# Side-chain replacements in a nanobody directed at a winged helix-turn-helix regulator

A surface that mixes hydrocarbon with charge poses a double problem. A binder has to cover the nonpolar side chains closely, and it has to do so without stripping water from charged groups that it cannot pair. The site considered here, on a winged helix-turn-helix transcriptional regulator from Nitrospirota, has this mixed character across its helices, strands and loops. All structures and binding effects below are computed rather than measured, and they may be mistaken.

Target sequence: MLLGRRGTMRRVSLTPQQCAKMLRLIGDNTRFRIVQTLLSREQCVGDLVRIVKTSQPHVSHHLRVLREAGLVQGIREGQRIWYRLAPAVQEHLTGTKGEALDFGCCKISFSRTALVAKS

Starting nanobody: QVQLVESGGGSVQPGESLRLSCQASGRLAKFQLMAWYRQAPGKQRELVARIISAGLTYYGDSAWGRFTISRDNTRNTVYLQMTSLNVEDTAVYYCNGQVLLNSDPGGRAEYWGRGTQVTVSS

Folding the sequences together gives this model.
């Protein structure tokens, strides 16, 4: 690591039970897409609705679930709320462009492109 | 009104272990972040360990490898298991918690316990 003191400030691997809980948390179709979108930058709810292509109440519900779990943070700037991965979660980002979350017992890799893929 | 109450502190000799507890008067599940801090005489308060609701944990340099933070929502308690204690671990240990505000998605309420003393001496 680059910093001695910060280089030893490390996350502990999740237990299998904790990993199962994390996977259920992120494994929802909408929450997965929200997390994927937030990997690269913060977004307001309107942008998330447009990118994830579902209703605003649905996006807002899943943002609340992610916020209550501590995975996502809301930041008020004026009349807008910007959402980003919480700093604590950002420390688990790995890969050349931060395209994966590494929890020790499992690693979730995301596509860097938020695709409107045929599915 | 949420209260955080620490317990489990005491005097031990170098190399021994202690387990600190922090009990919340409300539902612990409401806290998206819980942490232990410590303050030694003449030093600034420093982060020891932190756990978010999703289970991710983080440790300060002095705690990594020796201390373990955990939470038990059914008992409304956060723990700090400390092993291989040394004299530099002598401090008041504080429980800290953050709760999201319902009225402000960008806001949080922060709560602190009164602290529990840990003394490590030969």

Residues are numbered sequentially along each chain, not by an antibody scheme. Each candidate carries one replacement in the nanobody and is compared with the parent, the best design so far.

In the starting model, the nanobody's CDR2 lies against the target's helices, where its Ala54 forms a backbone hydrogen bond with target Ala69. CDR3 reaches toward the target's strands, and the framework meets its N-terminal loop.

## Leucine 56 to phenylalanine

Changing leucine 56 to phenylalanine in CDR2 is expected to give a weaker binder. Leu56 sits among the target's Leu14, Met22, Val89, His92 and Phe103, a largely hydrophobic cluster. The candidate yields no reliable binding pose, so it can only be inferred that a rigid ring fits less well than a branched chain.

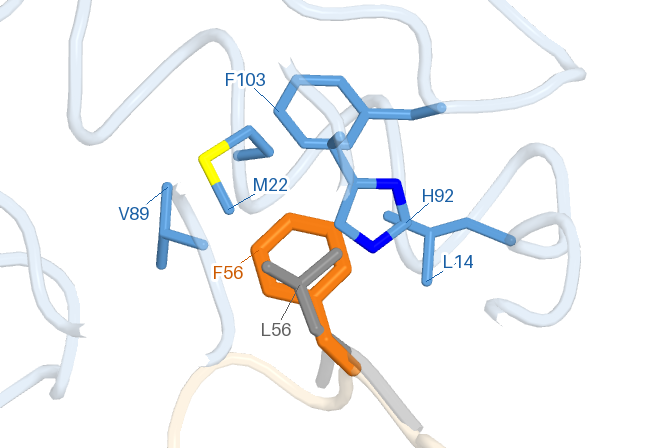
Leucine 56 to phenylalanine beside target Leu14, Met22, Val89, His92 and Phe103, with the old side chain gray, the new one orange and target residues blue. Each close-up shows one of several predicted models, with close polar atoms joined by dashes; some don't hold up in repeat predictions, and the text doesn't count them.

## Glutamate 110 to alanine

Replacing glutamate 110 with alanine in CDR3 is predicted to be tolerated, with no appreciable change. Neither residue makes lasting contact with the target, so the carboxylate appears dispensable. The parent is retained.

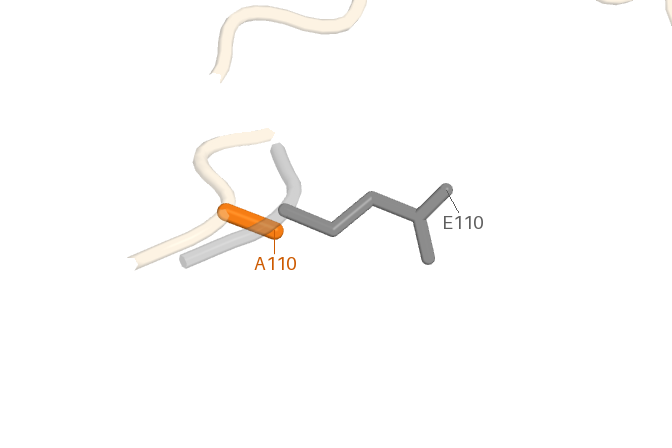
Glutamate 110 to alanine, with no target residue near enough to be drawn.

## Leucine 100 to arginine

The replacement of leucine 100 with arginine in CDR3 is computed to be unfavorable. Leu100 rests against the target's helical Arg67 and Glu68, whereas the arginine candidate cannot be placed with confidence. A new positive charge could in principle pair with Glu68, but it may also be repelled by Arg67.

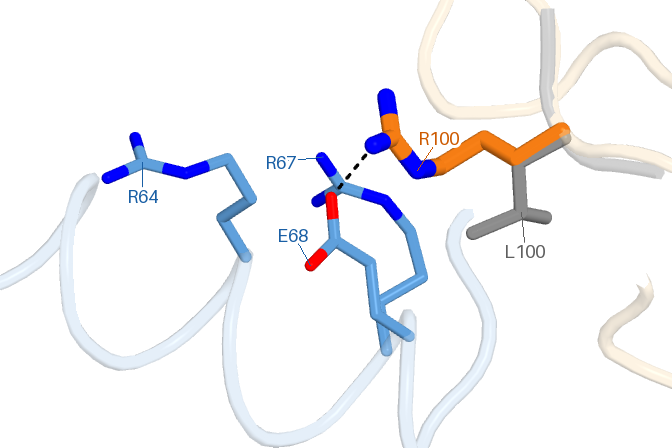
Leucine 100 to arginine, shown with target Arg64, Arg67 and Glu68.

## Aspartate 104 to glutamate

Lengthening aspartate 104 to glutamate in CDR3 is predicted to destabilize the complex. Asp104 forms a salt bridge with Arg76 on a target strand. Glutamate keeps the charge but adds a methylene group, and the pose becomes uncertain, which suggests that this ion pair depends on reach as well as charge.

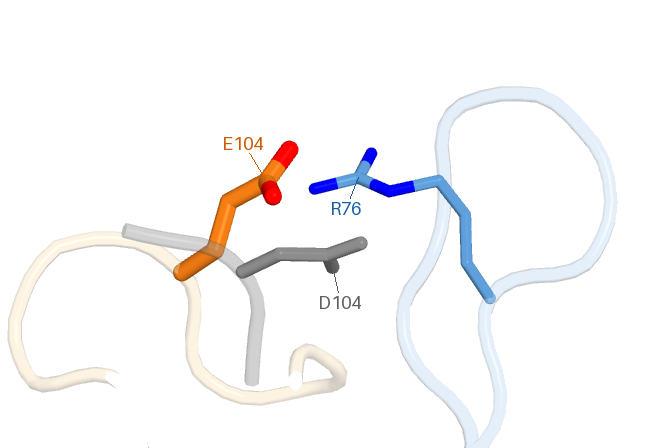
Aspartate 104 to glutamate next to target Arg76.

## Tyrosine 59 to asparagine

With tyrosine 59 changed to asparagine in CDR2, the nanobody is expected to be a weaker binder. Tyr59 lies against Val12 in the target's N-terminal loop. No dependable pose emerges for the candidate, but a short polar amide would plausibly cover the valine less well than an aromatic ring.

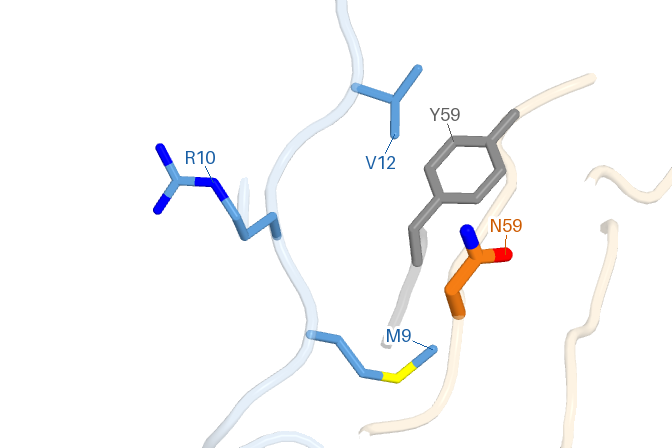
Tyrosine 59 to asparagine, shown with target Met9, Arg10 and Val12.

## Glycine 106 to alanine

Changing glycine 106 to alanine in CDR3 is predicted to be advantageous. Glycine only grazes the target's strand residues Gly74, Ile75, Arg76 and Ile81, while alanine settles against Ile75, Arg76 and Ile81. The methyl group probably fills a small gap, and it may also restrain the loop. This candidate becomes the parent.

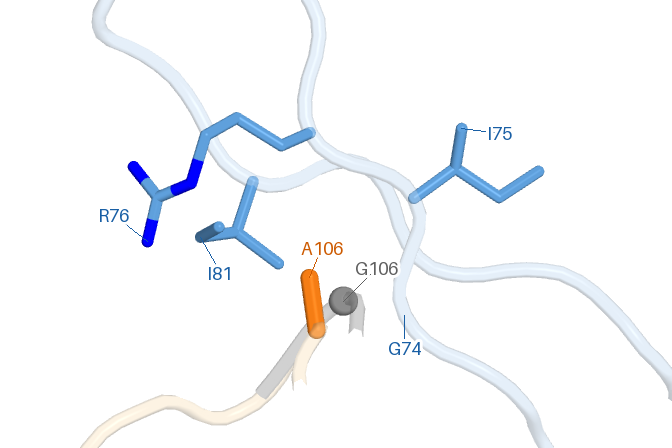
Glycine 106 to alanine beside target Gly74, Ile75, Arg76 and Ile81.

## Glutamine 32 to valine

The change of glutamine 32 to valine in CDR1 is predicted to stabilize the complex. Gln32 leans on target Glu68, whereas valine merely brushes Arg67, Glu68, Ala69 and Gly70. Meanwhile, the nanobody's Ser53 gains a hydrogen bond to the backbone of Glu68. The benefit may therefore be indirect, with the shorter side chain letting CDR2 sit better against the helix. Val32 joins Ala106 in the parent.

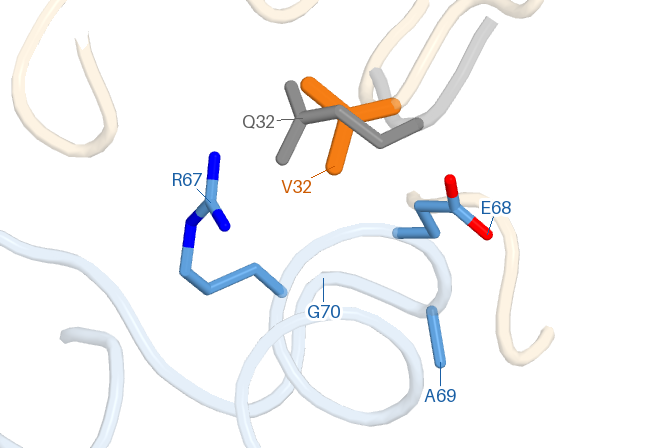
Glutamine 32 to valine, shown with target Arg67, Glu68, Ala69 and Gly70.

## Leucine 56 to phenylalanine, revisited

In the updated parent, leucine 56 to phenylalanine is computed to be unfavorable. This time a pose is available, and the ring meets the same target residues as leucine: Leu14, Met22, Ala88, Val89, His92 and Phe103. The nanobody's Gly55 even gains a backbone hydrogen bond to target Gln18, and its Pro105 gains contact with Tyr83. These contacts do not explain the loss, although a poorer fit of the ring remains possible.

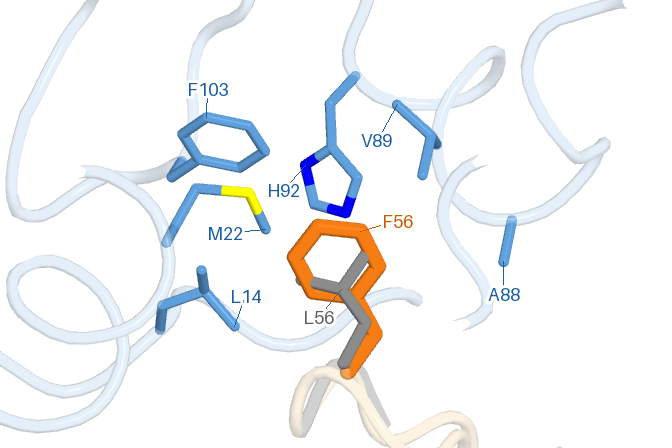
Leucine 56 to phenylalanine among target Leu14, Met22, Ala88, Val89, His92 and Phe103.

## Aspartate 104 to methionine

Replacing aspartate 104 with methionine is predicted to be damaging. The salt bridge to target Arg76 disappears, and methionine finds no steady partner. A contact gained between the nanobody's Ala106 and target Ile81 evidently does not compensate. Taken with the glutamate candidate, this points to a preference for a short acidic side chain.

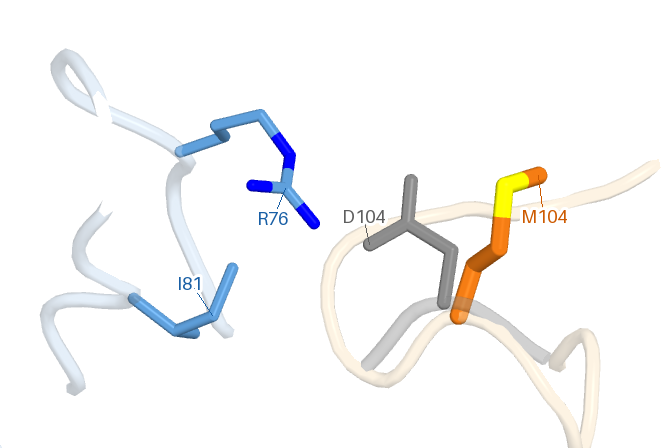
Aspartate 104 to methionine, shown with target Arg76 and Ile81.

## Leucine 56 to asparagine

Leucine 56 to asparagine is expected to produce a much weaker binder. The parent's leucine occupies the target's hydrophobic cluster, and without it no trustworthy pose is found. Asparagine has a similar branched shape, so the likely cost is its polarity: an amide would give up water here and recover little in hydrogen bonding.

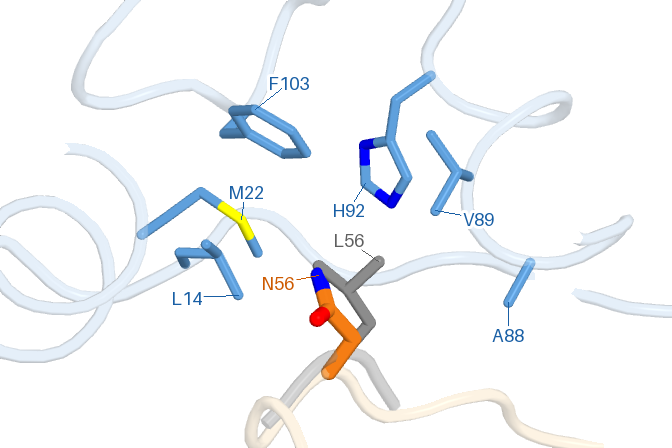
Leucine 56 to asparagine, laid onto the parent's pose among target Leu14, Met22, Ala88, Val89, His92 and Phe103.

## Leucine 33 to threonine

Changing leucine 33 to threonine in CDR1 is computed to be about neutral. Neither side chain engages the target consistently, and the loss of a contact between the nanobody's Ile52 and target Ala88 has no evident cost. The parent keeps its leucine.

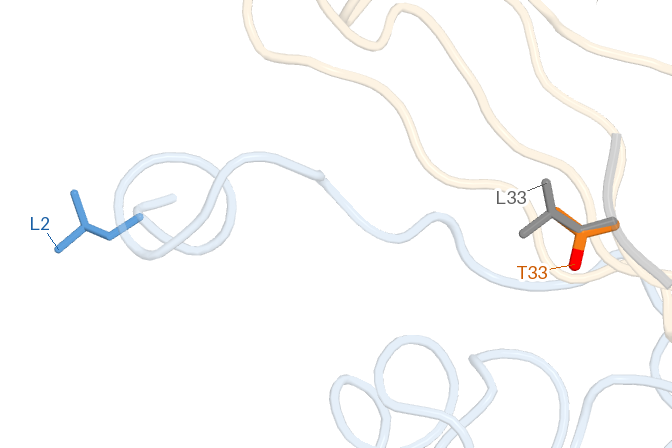
Leucine 33 to threonine, shown with target Leu2.

## Leucine 56 to arginine

The replacement of leucine 56 with arginine is predicted to destabilize the complex severely. The candidate has no well-defined pose in place of leucine's seat in the target's nonpolar cluster. Arginine is long and charged, and burying its guanidinium group would be costly. The results at this position together suggest selection for both hydrophobicity and shape.

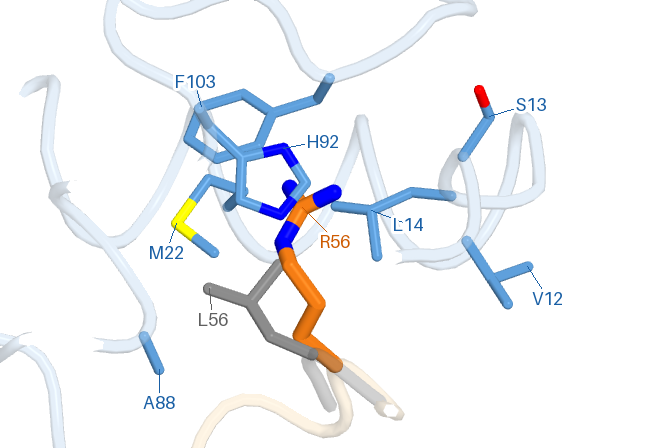
Leucine 56 to arginine, laid onto the parent's pose with target Val12, Ser13, Leu14, Met22, Ala88, His92 and Phe103.

## Proline 105 to tryptophan

Proline 105 to tryptophan in CDR3 is computed to be strongly unfavorable. Proline lightly touches the target's Arg67, Gly74, Arg76, Ile81 and Tyr83, while tryptophan lies against Ile81. The nanobody's Lys30 gains contact with target Glu68, but the salt bridge from Asp104 to target Arg76 is lost. The bulky indole, or the removal of proline's backbone constraint, probably shifts the loop.

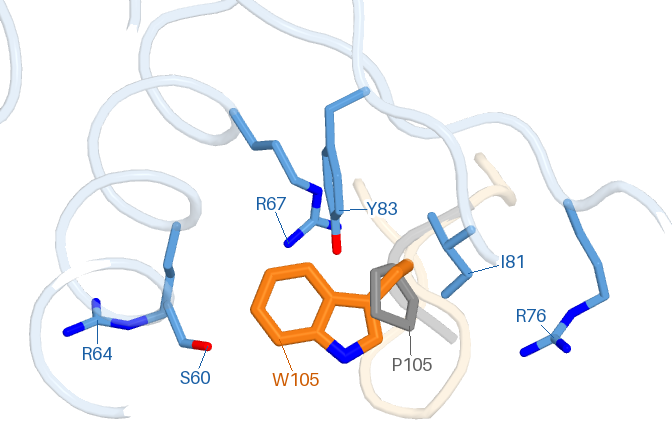
Proline 105 to tryptophan, shown with target Ser60, Arg64, Arg67, Arg76, Ile81 and Tyr83.

## Alanine 106 to phenylalanine

Enlarging alanine 106 to phenylalanine is predicted to be very damaging. Alanine contacts target Ile75 and Arg76 in this parent, and the ring extends that contact to Gly74 and Ile81. However, the nanobody's Asp104 loses its bridge to Arg76, and its Ile52 parts from target Ala88. The gap that accepts a methyl group seems too small to take a ring without displacing its neighbors.

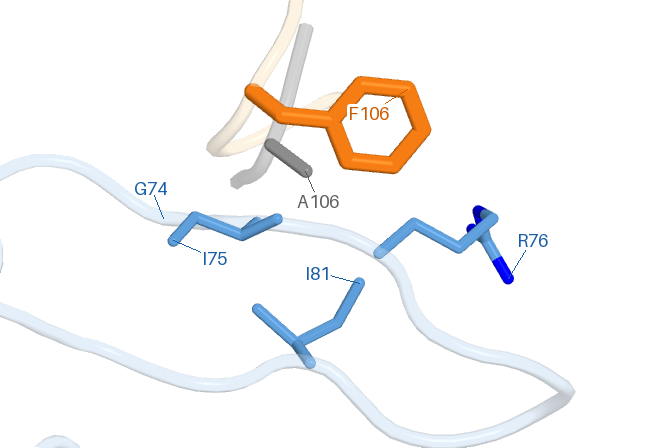
Alanine 106 to phenylalanine beside target Gly74, Ile75, Arg76 and Ile81.

## Tyrosine 58 to lysine

Changing tyrosine 58 to lysine in CDR2 is expected to give a stronger binder. In the parent, Tyr58 lies along the target's Met9, Arg10, Arg11 and Glu91. Lysine keeps the contacts with Met9 and Glu91 and adds a salt bridge to the latter. Elsewhere, the nanobody's Arg50 gains contact with target Ala88, and its Pro105 with Tyr83. The new ion pair is the likeliest source of the gain, and Lys58 is carried into the parent.

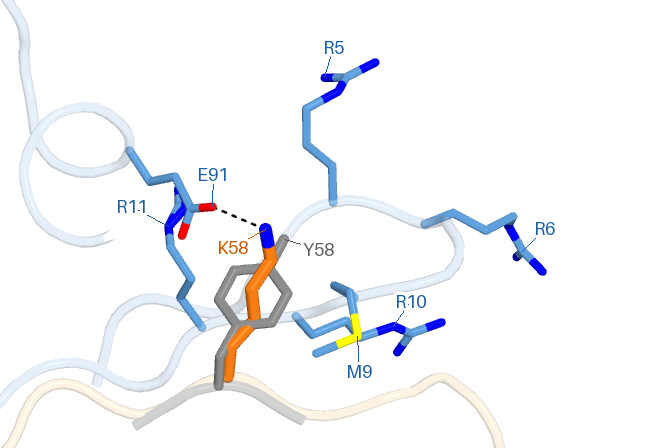
Tyrosine 58 to lysine, shown with target Arg5, Arg6, Met9, Arg10, Arg11 and Glu91.

## Lysine 58 to glutamate

Reversing the charge, from lysine 58 to glutamate, is computed to be unfavorable. Glu58 contacts target Ala88 and hydrogen bonds to its backbone, but the salt bridge to Glu91 is gone. The nanobody's Arg50 also loses its own bridge to Glu91 and its contact with Ala88, and Asp61 leaves target Gly7. CDR3 gains hydrogen bonds to target Arg64 and Arg67 and a contact with Ile81, which apparently do not make up the difference. The pattern supports a preference for positive charge opposite Glu91, and Lys58 stays.

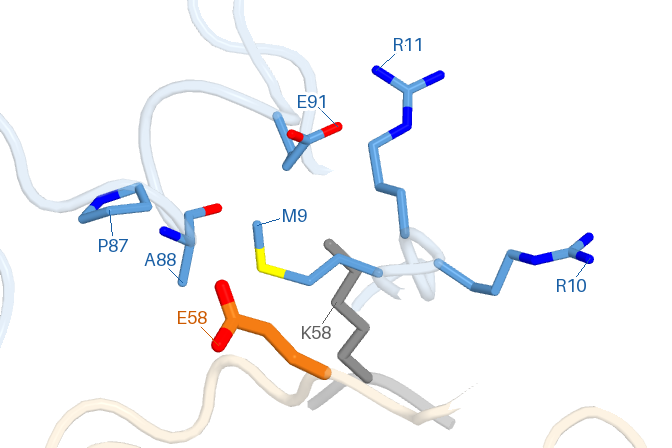
Lysine 58 to glutamate, shown with target Met9, Arg10, Arg11, Pro87, Ala88 and Glu91.

## Tyrosine 59 to phenylalanine

Replacing tyrosine 59 with phenylalanine is predicted to be tolerated, without a clear gain or loss. The ring still covers target Val12, although the backbone hydrogen bond to target Arg10 is lost, as is the contact between the nanobody's Asp61 and target Gly7. Set beside the asparagine result, this suggests that the ring matters more than its hydroxyl. The parent keeps Tyr59.

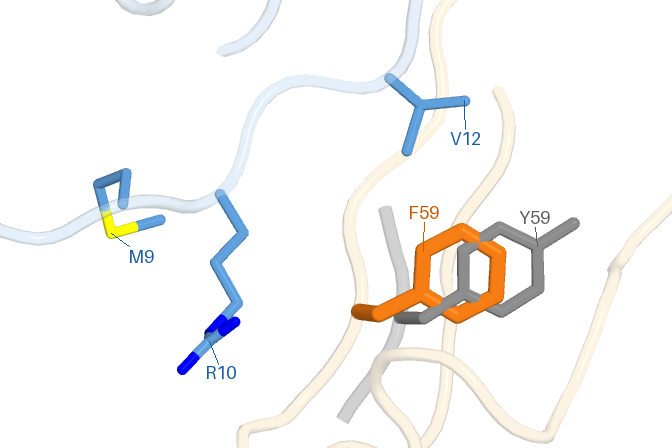
Tyrosine 59 to phenylalanine beside target Met9, Arg10 and Val12.

## The resulting design and the demands of the site

The best design combines glutamine 32 to valine, tyrosine 58 to lysine and glycine 106 to alanine. It is expected to be a much stronger binder than the starting nanobody, and its interface is modelled with confidence.

Final nanobody: QVQLVESGGGSVQPGESLRLSCQASGRLAKFVLMAWYRQAPGKQRELVARIISAGLTKYGDSAWGRFTISRDNTRNTVYLQMTSLNVEDTAVYYCNGQVLLNSDPAGRAEYWGRGTQVTVSS

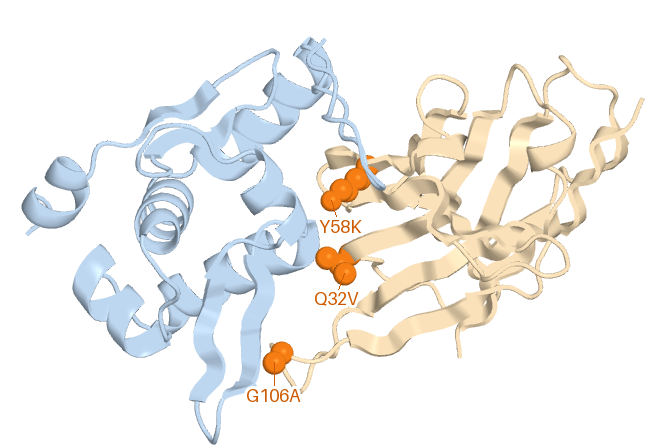
The final complex, with the target pale blue, the nanobody pale orange and the side chains that differ from the start as orange spheres.

The predictions favor a nonpolar anchor with well-placed charges around it. In CDR2, leucine at position 56 suits the target cluster of Leu14, Met22, Val89, His92 and Phe103. Lysine at 58 joins the nanobody's Arg50 in pairing with target Glu91, and an aromatic ring at 59 covers target Val12. The nanobody's Ser53 and Ala54 hydrogen bond to the target backbone at Glu68 and Ala69, with a compact valine preferred to glutamine at position 32 in CDR1.

In CDR3, the predictions favor leucine at 100 against target Arg67 and Glu68, aspartate at 104 opposite Arg76, and proline and alanine at 105 and 106 against the target's strands. Positions 33 and 110 appear indifferent to the replacements tried. The computed results argue against a polar, charged or aromatic residue at 56, an acid at 58, a small polar residue at 59 and arginine at 100. They also disfavor a longer or uncharged side chain at 104, and any bulk at 105 or 106 that would cost the salt bridge to Arg76.